Designing an antibody Fv against a Paraburkholderia DUF1508 protein

The DUF1508 domain-containing protein from Paraburkholderia posed a problem of mixed chemistry. Its site combined leucines and alanines with arginines, a lysine and aspartates, spread over helix, strand and loop. A binder had to cover nonpolar surface while accommodating charges of both signs. All structures and binding outcomes here came from prediction, and none was measured.

Target sequence: MNANDKGDVHAFVQTAERIGGWVWVITLVDFTAREVRRSLVSDETYSTQRAAKDAGDARLQALAHDQ

Starting Fv: VH: QVKLVESGGGVVQPGRSLRLSCEASGFTVSDKIIHWVRQAPGKGLEWVAVIIGAKSPTYYADSVKGRFTISRDNSKNTVFMQMDSLRAEDTAVYYCHRLKISGNQASDYWGQGTLVTVSS VL: DIQMTQSPSTLSASVGDRVTITCRASQSVVFFLAWYQQKAGKAPKLLIYKADDLASGVPSRFSGSGSETDFTLTISSLQPDDVATYYCQQSFDYPSTFGQGTKVEIK

This is the structural model for those sequences.
């Protein structure tokens, strides 16, 4: 757990088109283990890809704890 | 000095509304993450709502969705929580909270709490 | 939603004892797990963030461990000042959720 501040985990924001609009997807990848740890998908849908990306970026910032 | 001060609590009947305020000093709220956390008398902590990012995305606990609205007024450096259709189970001390994690350091800031009592 | 289950609900120990409190998540929260201490009549105080990082000003007798679903808060040598209720909280997914709390008492 503790090596290099919780391993080498990085988070990425993607968007995907679903029924009802766009969603954001945040994927956490562990580069030491070379695997996806988890992903998050927005409960809300957005009318444009840009709106979804902006919402996903804000959510990633909250997860990264920079305030 | 970072400080958070809640206000707006009181005694109200079920079905009524209250607006809580969380006034910040020592930092600007405009793009910060601010949470509301409540605690019913003699009970544990319950996360209620958050406002994140400059465009103000918001998220809520299931128990308050559709009834509570968190918002921000940057000119007053204040976060609000509008509480509508109040129920007896909303009786609690309400805290606003900021957790600042930067690198390998973390500081958390809580207000003193404001009591909301919903009673017939 | 992710449920957080703490155990035990109440813990009584002697000064100097090693104390452990556990927290289990219903789904993985990776390492986005914090521990809070709350003394009677006061707001909570952060002890541990990101599962095992000590918050500023917290005594080194406090430590955290675990990842994914199983987490532990340890007090290496219980002191009278540590009488409080302790909560874990996941901040991986909204709604963020707390455990139900563990009250620590001195015999």
């Amino acid at each position: 757990m503790n090596a290099n501040d919780k391993g080498d985990v990085h988070a990425f924001v993607q968007t995907a088109e679903r029924i009802g609009g766009w969603v954001w997807v945040i994927t956490l990848v562990d580069f030491t283990a070379r695997e996806v740890r988890r992903s998050l998908v927005s409960d809300e849908t957005y009318s444009t890809q840009r709106a979804a990306k902006d919402a996903g970026d804000a959510r990633l910032q909250a997860l990264a704890h920079d305030q | 000095q970072v400080k958070l001060v809640e206000s707006g609590g009181g005694v109200v009947q079920p079905g009524r509304s209250l607006r809580l305020s969380c006034e910040a000093s020592g930092f600007t709220v405009s793009d910060k993450i601010i949470h509301w956390v409540r605690q019913a008398p003699g009970k544990g902590l319950e996360w209620v709502a958050v406002i994140i990012g400059a465009k103000s995305p918001t998220y809520y606990a299931d128990s308050v969705k559709g009834r509570f609205t968190i918002s921000r007024d940057n000119s007053k450096n204040t976060v609000f929580m509008q509480m509508d259709s109040l129920r007896a189970e909303d009786t609690a001390v309400y805290y606003c909270h900021r957790l600042k994690i930067s690198g390998n350091q973390a500081s958390d800031y809580w207000g003193q709490g404001t009591l909301v009592t919903v009673s017939s | 939603d992710i449920q957080m289950t703490q155990s035990p609900s109440t813990l009584s120990a002697s000064v100097g004892d090693r104390v452990t409190i556990t927290c289990r998540a219903s789904q993985s929260v990776v390492f986005f797990l914090a521990w809070y201490q709350q003394k009677a009549g006061k707001a909570p105080k952060l002890l541990i963030y990101k599962a095992d990082d000590l918050a500023s000003g917290v005594p080194s007798r406090f430590s955290g461990s675990g990842s994914e679903t199983d987490f532990t808060l340890t007090i290496s040598s219980l002191q009278p000042d540590d009488v409080a209720t302790y909560y874990c909280q996941q901040s991986f997914d909204y709604p963020s959720t707390f455990g139900q709390g563990t009250k620590v008492e001195i015999k």

Numbering runs sequentially along each chain. Binder residues are marked heavy or light, and all others belong to the target. Each step altered the reference, the best design up to that point, beginning with the starting Fv.

The first step changed light Lys50 to Arg, light Asp53 to Glu and light Tyr94 to Glu. The first two had held Lys6, by a backbone hydrogen bond and a salt bridge respectively, while the tyrosine lay against Arg59. Bearing these substitutions, the binder was predicted to bind far less strongly. No reliable pose emerged, so the cause could not be traced, although losing an aromatic ring was the most drastic chemical change.

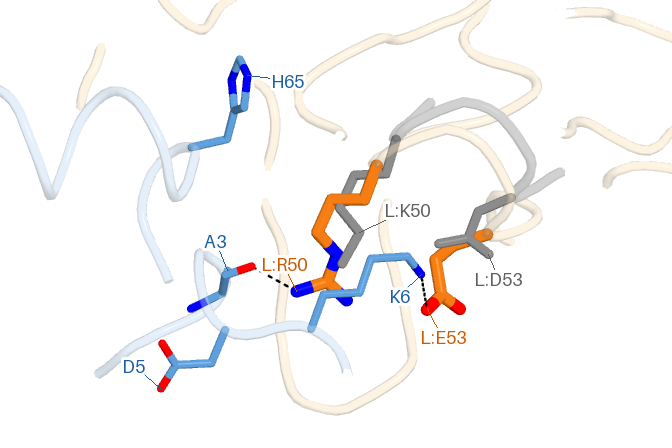
Light Lys50 to Arg and light Asp53 to Glu near Asp5 and Lys6, with old side chains gray, new ones orange and target residues blue. In every panel, a dashed line is a polar contact in that particular model; the text goes by what most predictions agree on, which may be fewer bonds.

Step two changed heavy Ile101, which touched His65, to Leu, light Phe92 to Leu and light Tyr94 to His. The phenylalanine had covered Leu28, Arg38 and Leu40 and made a backbone hydrogen bond with Arg59. This variant was modelled as binding less tightly than the reference. Both leucines kept the old partners, and the histidine hydrogen-bonded to Arg59, but light Phe32 lost Leu28. Smaller side chains may have filled this surface less well.

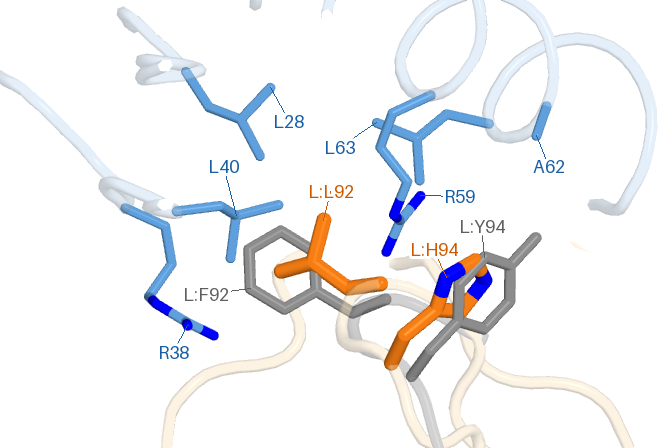
Light Phe92 to Leu and light Tyr94 to His, with Leu28, Arg38, Leu40 and Arg59.

Step three changed light Ser28 to Trp, light Phe31 to Trp and light Asp93 to Asn. These had contacted Arg38, the Lys6 and Val9 pair, and Leu40, respectively. Predicted affinity stood far below that of the reference. The complex could not be placed with confidence; the bulky indoles may have crowded the interface.

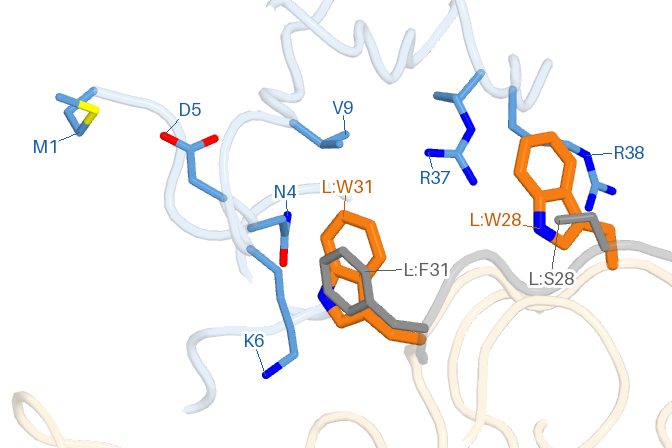
Light Phe31 to Trp and light Ser28 to Trp, with Lys6, Val9, Arg37 and Arg38.

Step four changed heavy Asp31 to Lys, heavy Ile33 to Val and heavy Ser102 to Arg. Only the isoleucine had a steady partner, Ala62. Adding these changes was expected to tighten binding, and the variant became the reference. The valine touched Ala62 and Asp66, while the arginine paired with Asp66 and bonded to the His65 backbone. Heavy His35 and heavy Leu99 reached Gln67, though the lysine found no partner. Added positive charge and a smaller side chain plausibly suited the target's acidic tail, but their shares could not be separated.

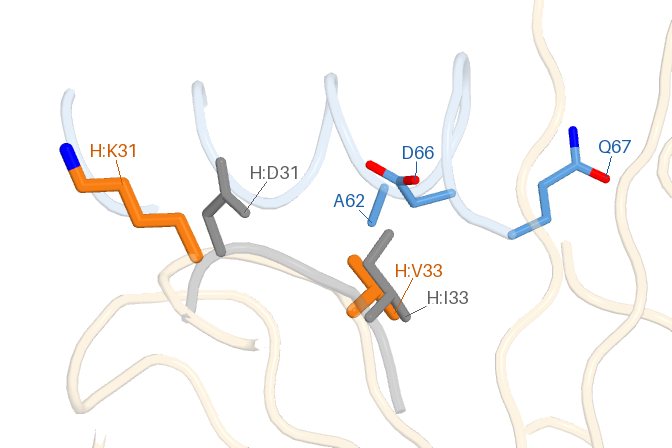
Heavy Ile33 to Val and heavy Asp31 to Lys, with Ala62, Asp66 and Gln67.

Step five changed heavy Pro57 to Val and heavy Asn104 to Arg, neither previously in steady contact, and light Phe32, which touched Leu28, Leu63 and Gln67, to Tyr. With these substitutions, computed binding strength was about unchanged, and the reference stayed. The valine reached Ala58, the tyrosine kept both leucines and the arginine remained unpaired. Gains around Gln61 may have been offset by losses at Asp66 and Gln67.

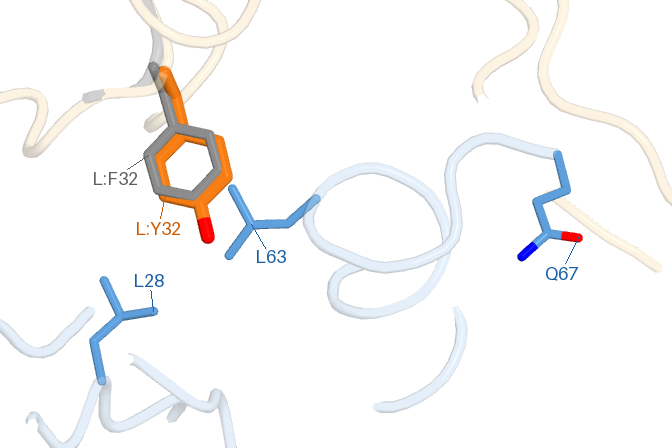
Light Phe32 to Tyr, with Leu28, Leu63 and Gln67.

Step six changed heavy Leu99 to Val, light Ser28 to Asp and light Phe92 to Gln. They had engaged Gln67, Arg38 and the patch around Leu28 and Leu40, respectively. The variant was predicted to bind much less tightly. The aspartate formed salt bridges with Arg37 and Arg38, but the glutamine left both leucines and the valine shifted to Asp66. Exposed ion pairs, which compete with water, probably could not repay the lost nonpolar cover.

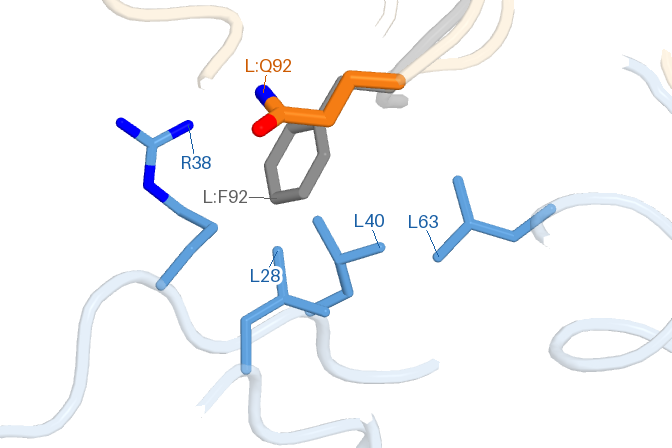
Light Phe92 to Gln, with Leu28, Arg38, Leu40 and Leu63.

Step seven changed heavy Pro57 to Val, heavy Lys100 to Arg and heavy Arg102 to Ser. The proline had been free, the lysine had grazed His65 and Asp66, and the arginine had bonded to both. Modelled affinity stood level with the reference, which was kept. The valine again met Ala58, the new arginine only brushed Gln67 and the serine had no partner. The salt bridge from heavy Arg102 therefore seemed dispensable, or at least replaceable.

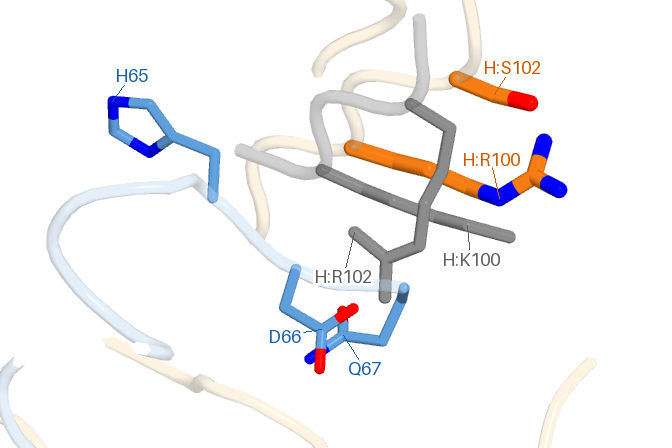
Heavy Arg102 to Ser and heavy Lys100 to Arg, with His65, Asp66 and Gln67.

Step eight changed heavy Val33 to Trp, the noncontacting heavy Pro57 to Lys and light Val30 to Ile. The heavy valine had rested on Ala62 and Asp66, the light one on Leu28 and Arg38. These changes were expected to make binding far weaker. No dependable pose resulted. A tryptophan pressed against the helix was a plausible cause, since valine had already been close enough to touch it.

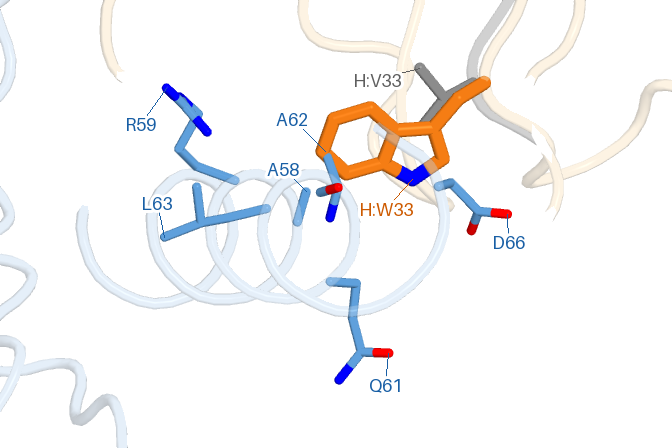
Heavy Val33 to Trp laid onto the earlier design's pose, with Ala58, Gln61, Ala62 and Asp66.

Step nine changed light Phe32 to Pro, light Asp52 to Arg and light Phe92 to Arg. The rings had covered Leu28, Leu40 and Leu63 between them, and the aspartate had paired with Lys6. So substituted, the binder was predicted to bind far less strongly, and its placement was uncertain. Each change was chemically suspect: proline removed a ring and constrained the loop, while the arginines put positive charge where Lys6 and Arg38 had been partners.

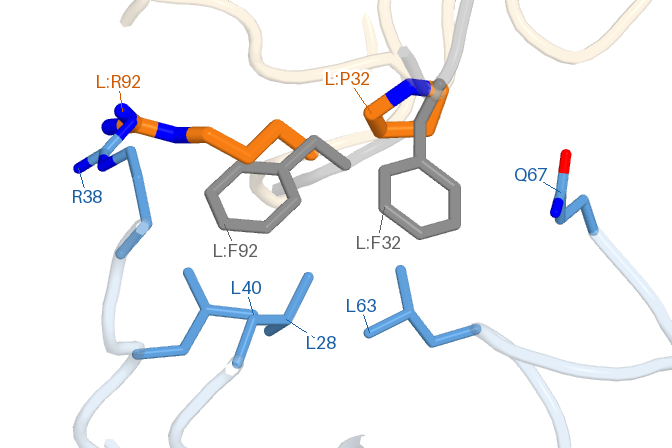
Light Phe92 to Arg and light Phe32 to Pro laid onto the earlier design's pose, with Leu28, Arg38, Leu40 and Leu63.

Step ten changed heavy Val33 to Tyr, heavy Ile52 to Tyr and light Asp53 to Glu. The first two had shared Ala62, the isoleucine also touching Ala58 and Arg59, and the aspartate had held Lys6. The variant was computed to bind less tightly. The glutamate kept its salt bridge and heavy Tyr33 bonded to the helix backbone, but heavy Tyr52 retained only Ala58, and some Gln67 contacts disappeared. As in step eight, large rings seemed to fit this helix face poorly.

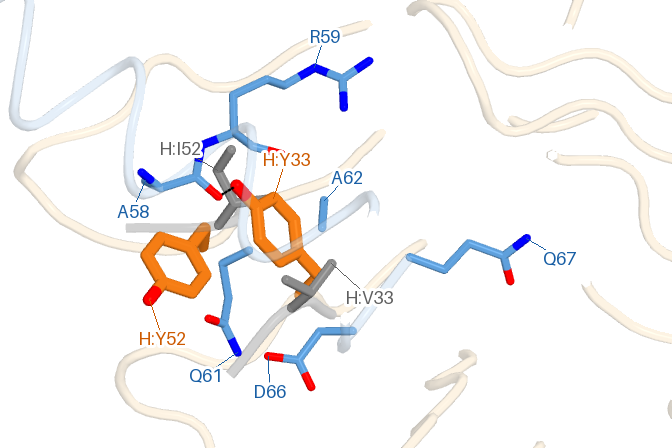
Heavy Val33 to Tyr and heavy Ile52 to Tyr, with Ala58, Arg59, Ala62 and Asp66.

Step eleven changed heavy Pro57 to Val, heavy Lys100 to Val and light Phe32 to Tyr. The proline had no steady partner, the lysine skimmed His65 and Asp66, and the phenylalanine touched Leu28, Leu63 and Gln67. Predicted affinity stood above that of the reference, and this variant replaced it. Heavy Val57 met Ala58, light Tyr32 held both leucines, and heavy Lys31 and heavy Val33 engaged Gln61 as Gln67 contacts fell away. Comparison with step five pointed toward heavy Val100, although heavy position 104 also differed. That valine hardly touched His65, so direct contact did not explain the gain.

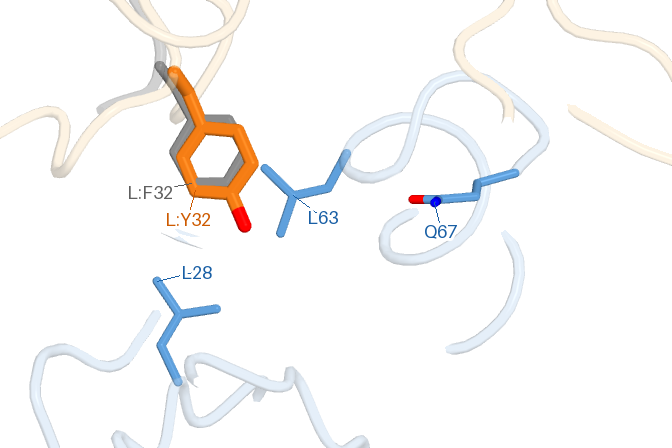
Light Phe32 to Tyr, with Leu28, Leu63 and Gln67.

Step twelve changed heavy Tyr59 to His, heavy Ile101 to Met and light Val30 to Asp. Their partners had been Arg59, His65 and the cluster of Leu28, Arg37 and Arg38, respectively. Making these changes was expected to weaken binding greatly. The aspartate paired with both arginines but left Leu28, the histidine lost Arg59, and the methionine touched His65 without the backbone bond. Packing on Ala62 also thinned. As in step six, salt bridges appeared a poor exchange for nonpolar contact.

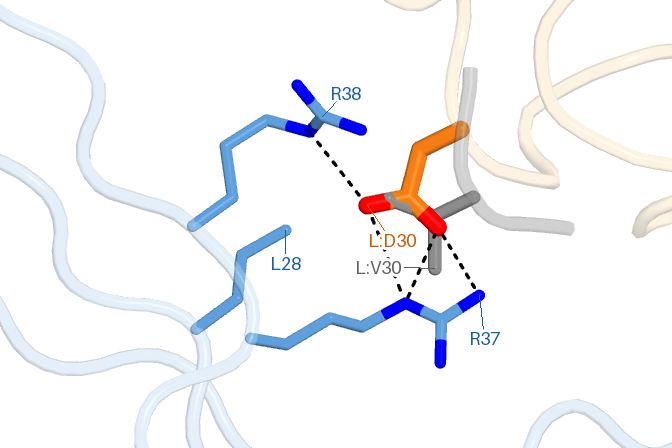
Light Val30 to Asp, with Leu28, Arg37 and Arg38.

Step thirteen changed heavy Gly103 to Tyr, light Ser91 to Thr and light Tyr94 to Asp. The glycine had grazed Gln67, the serine had hydrogen-bonded to His65, and the tyrosine had lain on Arg59 and Ala62. Bearing these changes, the binder was modelled as binding much less strongly. The threonine traded its His65 bond for a backbone bond with Arg59, and the new tyrosine found no partner. The aspartate only skimmed Arg59 and Asp43, suggesting that opposite charge could not replace a ring against this arginine.

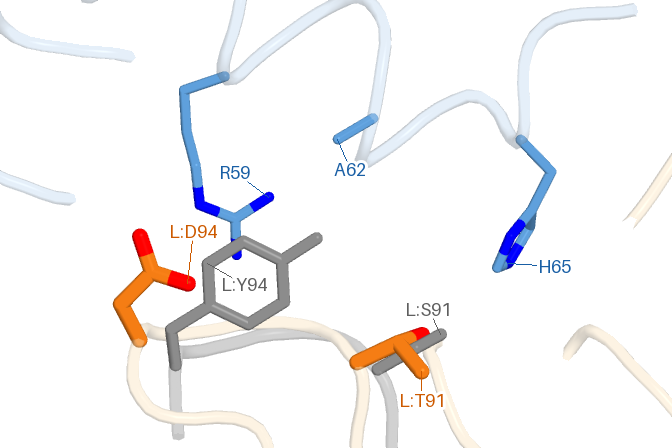
Light Ser91 to Thr and light Tyr94 to Asp, with Arg59, Ala62 and His65.

Step fourteen changed heavy Leu99, which rested on His65, to Ile, heavy Gly103, near Gln67, to Arg, and light Tyr94, on Arg59 and Ala62, to Phe. This variant was predicted to bind less tightly. The isoleucine and phenylalanine kept their partners and the arginine had none, but heavy Ile101 lost its backbone bond with His65. Branching at heavy 99 or losing the flexible glycine may have reshaped the loop.

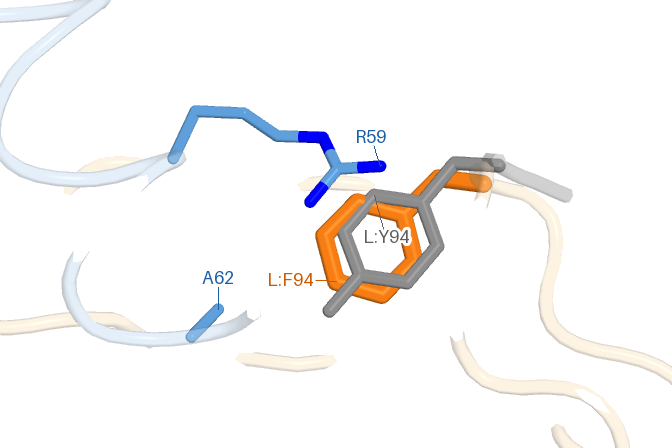
Light Tyr94 to Phe, with Arg59 and Ala62.

Step fifteen changed heavy Ile101 to Lys and light Ser91 to Arg, both formerly bonded to His65, and light Asp53, a partner of Lys6, to Trp. Computed affinity was about level, leaving the reference in place. The lysine made a backbone bond with Gln67, the tryptophan lay against Lys6, and the arginine paired with Asp66 as heavy Arg98 lost that salt bridge. These target loops apparently accepted alternative partners.

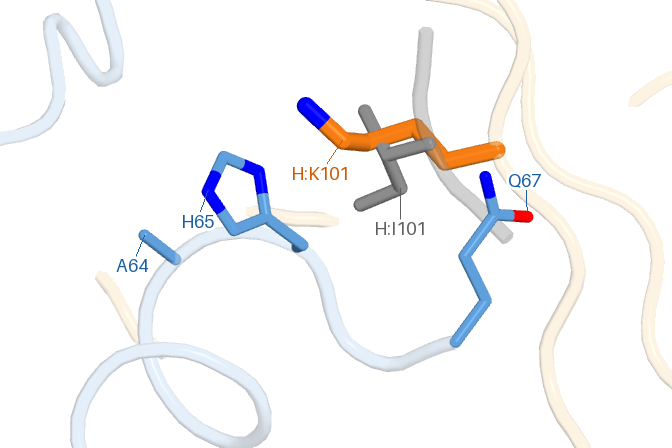
Heavy Ile101 to Lys, with Ala64, His65 and Gln67.

Step sixteen changed heavy Lys31 to Arg, light Phe92 to Tyr and light Asp93 to Thr. The lysine had made a backbone bond with Gln61, the phenylalanine had covered Leu28, Arg38 and Leu40, and the aspartate had touched Leu40. Adding these changes was expected to weaken binding. The arginine kept its bond, but the tyrosine lost Leu28 and Arg38, the threonine made only glancing contact, and light Ser91 released His65. The added hydroxyl may have been unwelcome among the leucines.

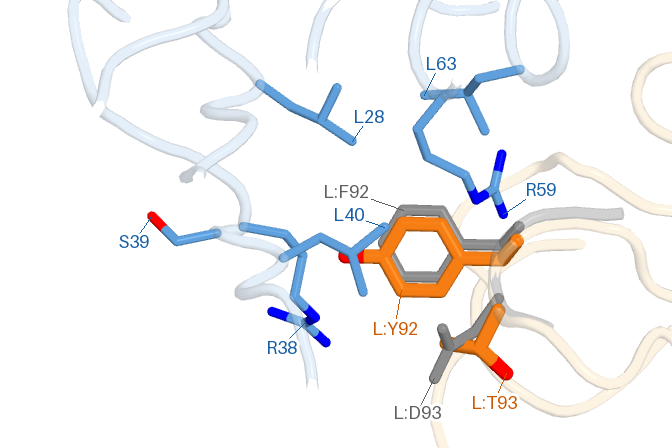
Light Phe92 to Tyr and light Asp93 to Thr, with Leu28, Arg38, Leu40 and Arg59.

Step seventeen changed light Gln27, which brushed Arg38, to Asp, light Lys50, which lay on and bonded to Lys6, to Gln, and light Phe92, on the leucine patch, to Ile. With these substitutions, predicted binding was about unchanged, so the reference stood. The aspartate stayed marginal and the glutamine kept the backbone bond. The isoleucine held Leu40 and the bond with Arg59 while losing Leu28 and Arg38. A ring was apparently not essential, though removing positive charge beside Lys6 may have compensated.

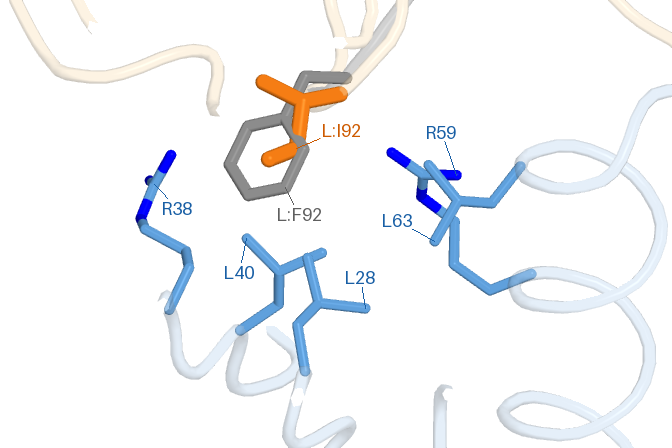
Light Phe92 to Ile, with Leu28, Arg38, Leu40 and Arg59.

Step eighteen changed heavy Leu99 to Asn, heavy Arg102 to Ser and heavy Gly103 to Arg. The leucine had rested on His65, while the others only skimmed the target's tail. The variant was modelled as binding less tightly. None of the new residues made firm contact, and heavy Ile101 and light Ser91 lost their bonds with His65. Since the serine had been tolerated in step seven, the other changes more likely unsettled the loop.

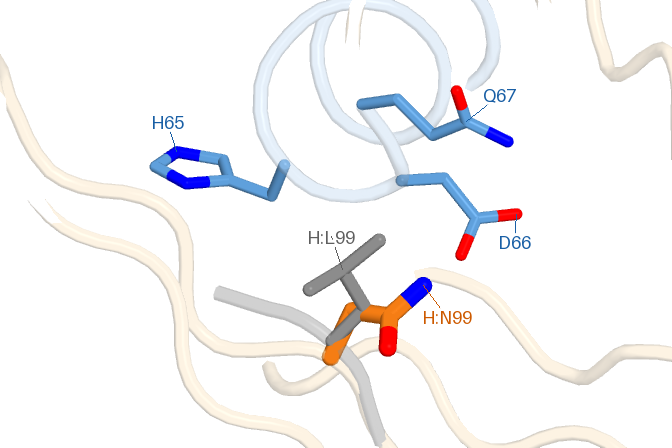
Heavy Leu99 to Asn, with His65, Asp66 and Gln67.

The best design was that of step eleven, carrying heavy Lys31, Val33, Val57, Val100 and Arg102 and light Tyr32. It was predicted to bind far more strongly than the starting Fv, with a confidently modelled interface.

Final Fv: VH: QVKLVESGGGVVQPGRSLRLSCEASGFTVSKKVIHWVRQAPGKGLEWVAVIIGAKSVTYYADSVKGRFTISRDNSKNTVFMQMDSLRAEDTAVYYCHRLVIRGNQASDYWGQGTLVTVSS VL: DIQMTQSPSTLSASVGDRVTITCRASQSVVFYLAWYQQKAGKAPKLLIYKADDLASGVPSRFSGSGSETDFTLTISSLQPDDVATYYCQQSFDYPSTFGQGTKVEIK

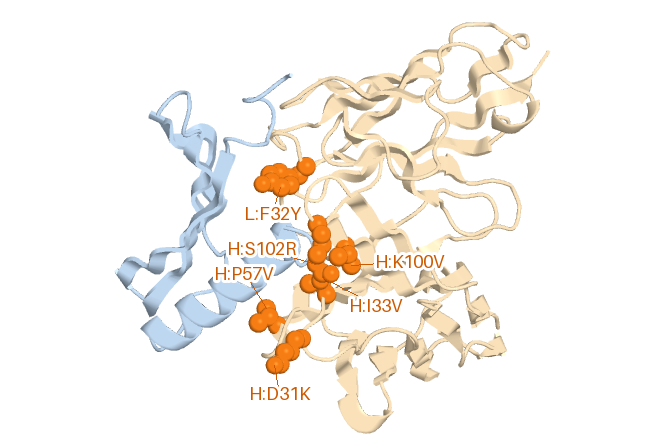
The whole final complex, with the target pale blue, the binder pale orange and side chains that differ from the start as orange spheres.

The predictions favored nonpolar cover of Leu28, Leu40 and Leu63, supplied by light Val30, an aromatic at light 32, and Phe or possibly Ile at light 92. Along the helix from Ala58 to Ala62, they favored compact aliphatic side chains at heavy 33, 52 and 57, with tyrosines at heavy 59 and light 94 against Arg59. At His65, they favored a loop keeping heavy Leu99 and Gly103, with valine at heavy 100. Charged partners completed the interface: light Asp52 and Asp53 for Lys6, light Glu68 for Arg37, heavy Lys55 for Asp54 and heavy Arg98 for Asp66.

Because changes came in groups, each preference remained an inference. The predictions argued most consistently against large rings at heavy 33, polar replacements at light 92 and 94, and giving up leucine contacts to gain salt bridges with Arg37 and Arg38.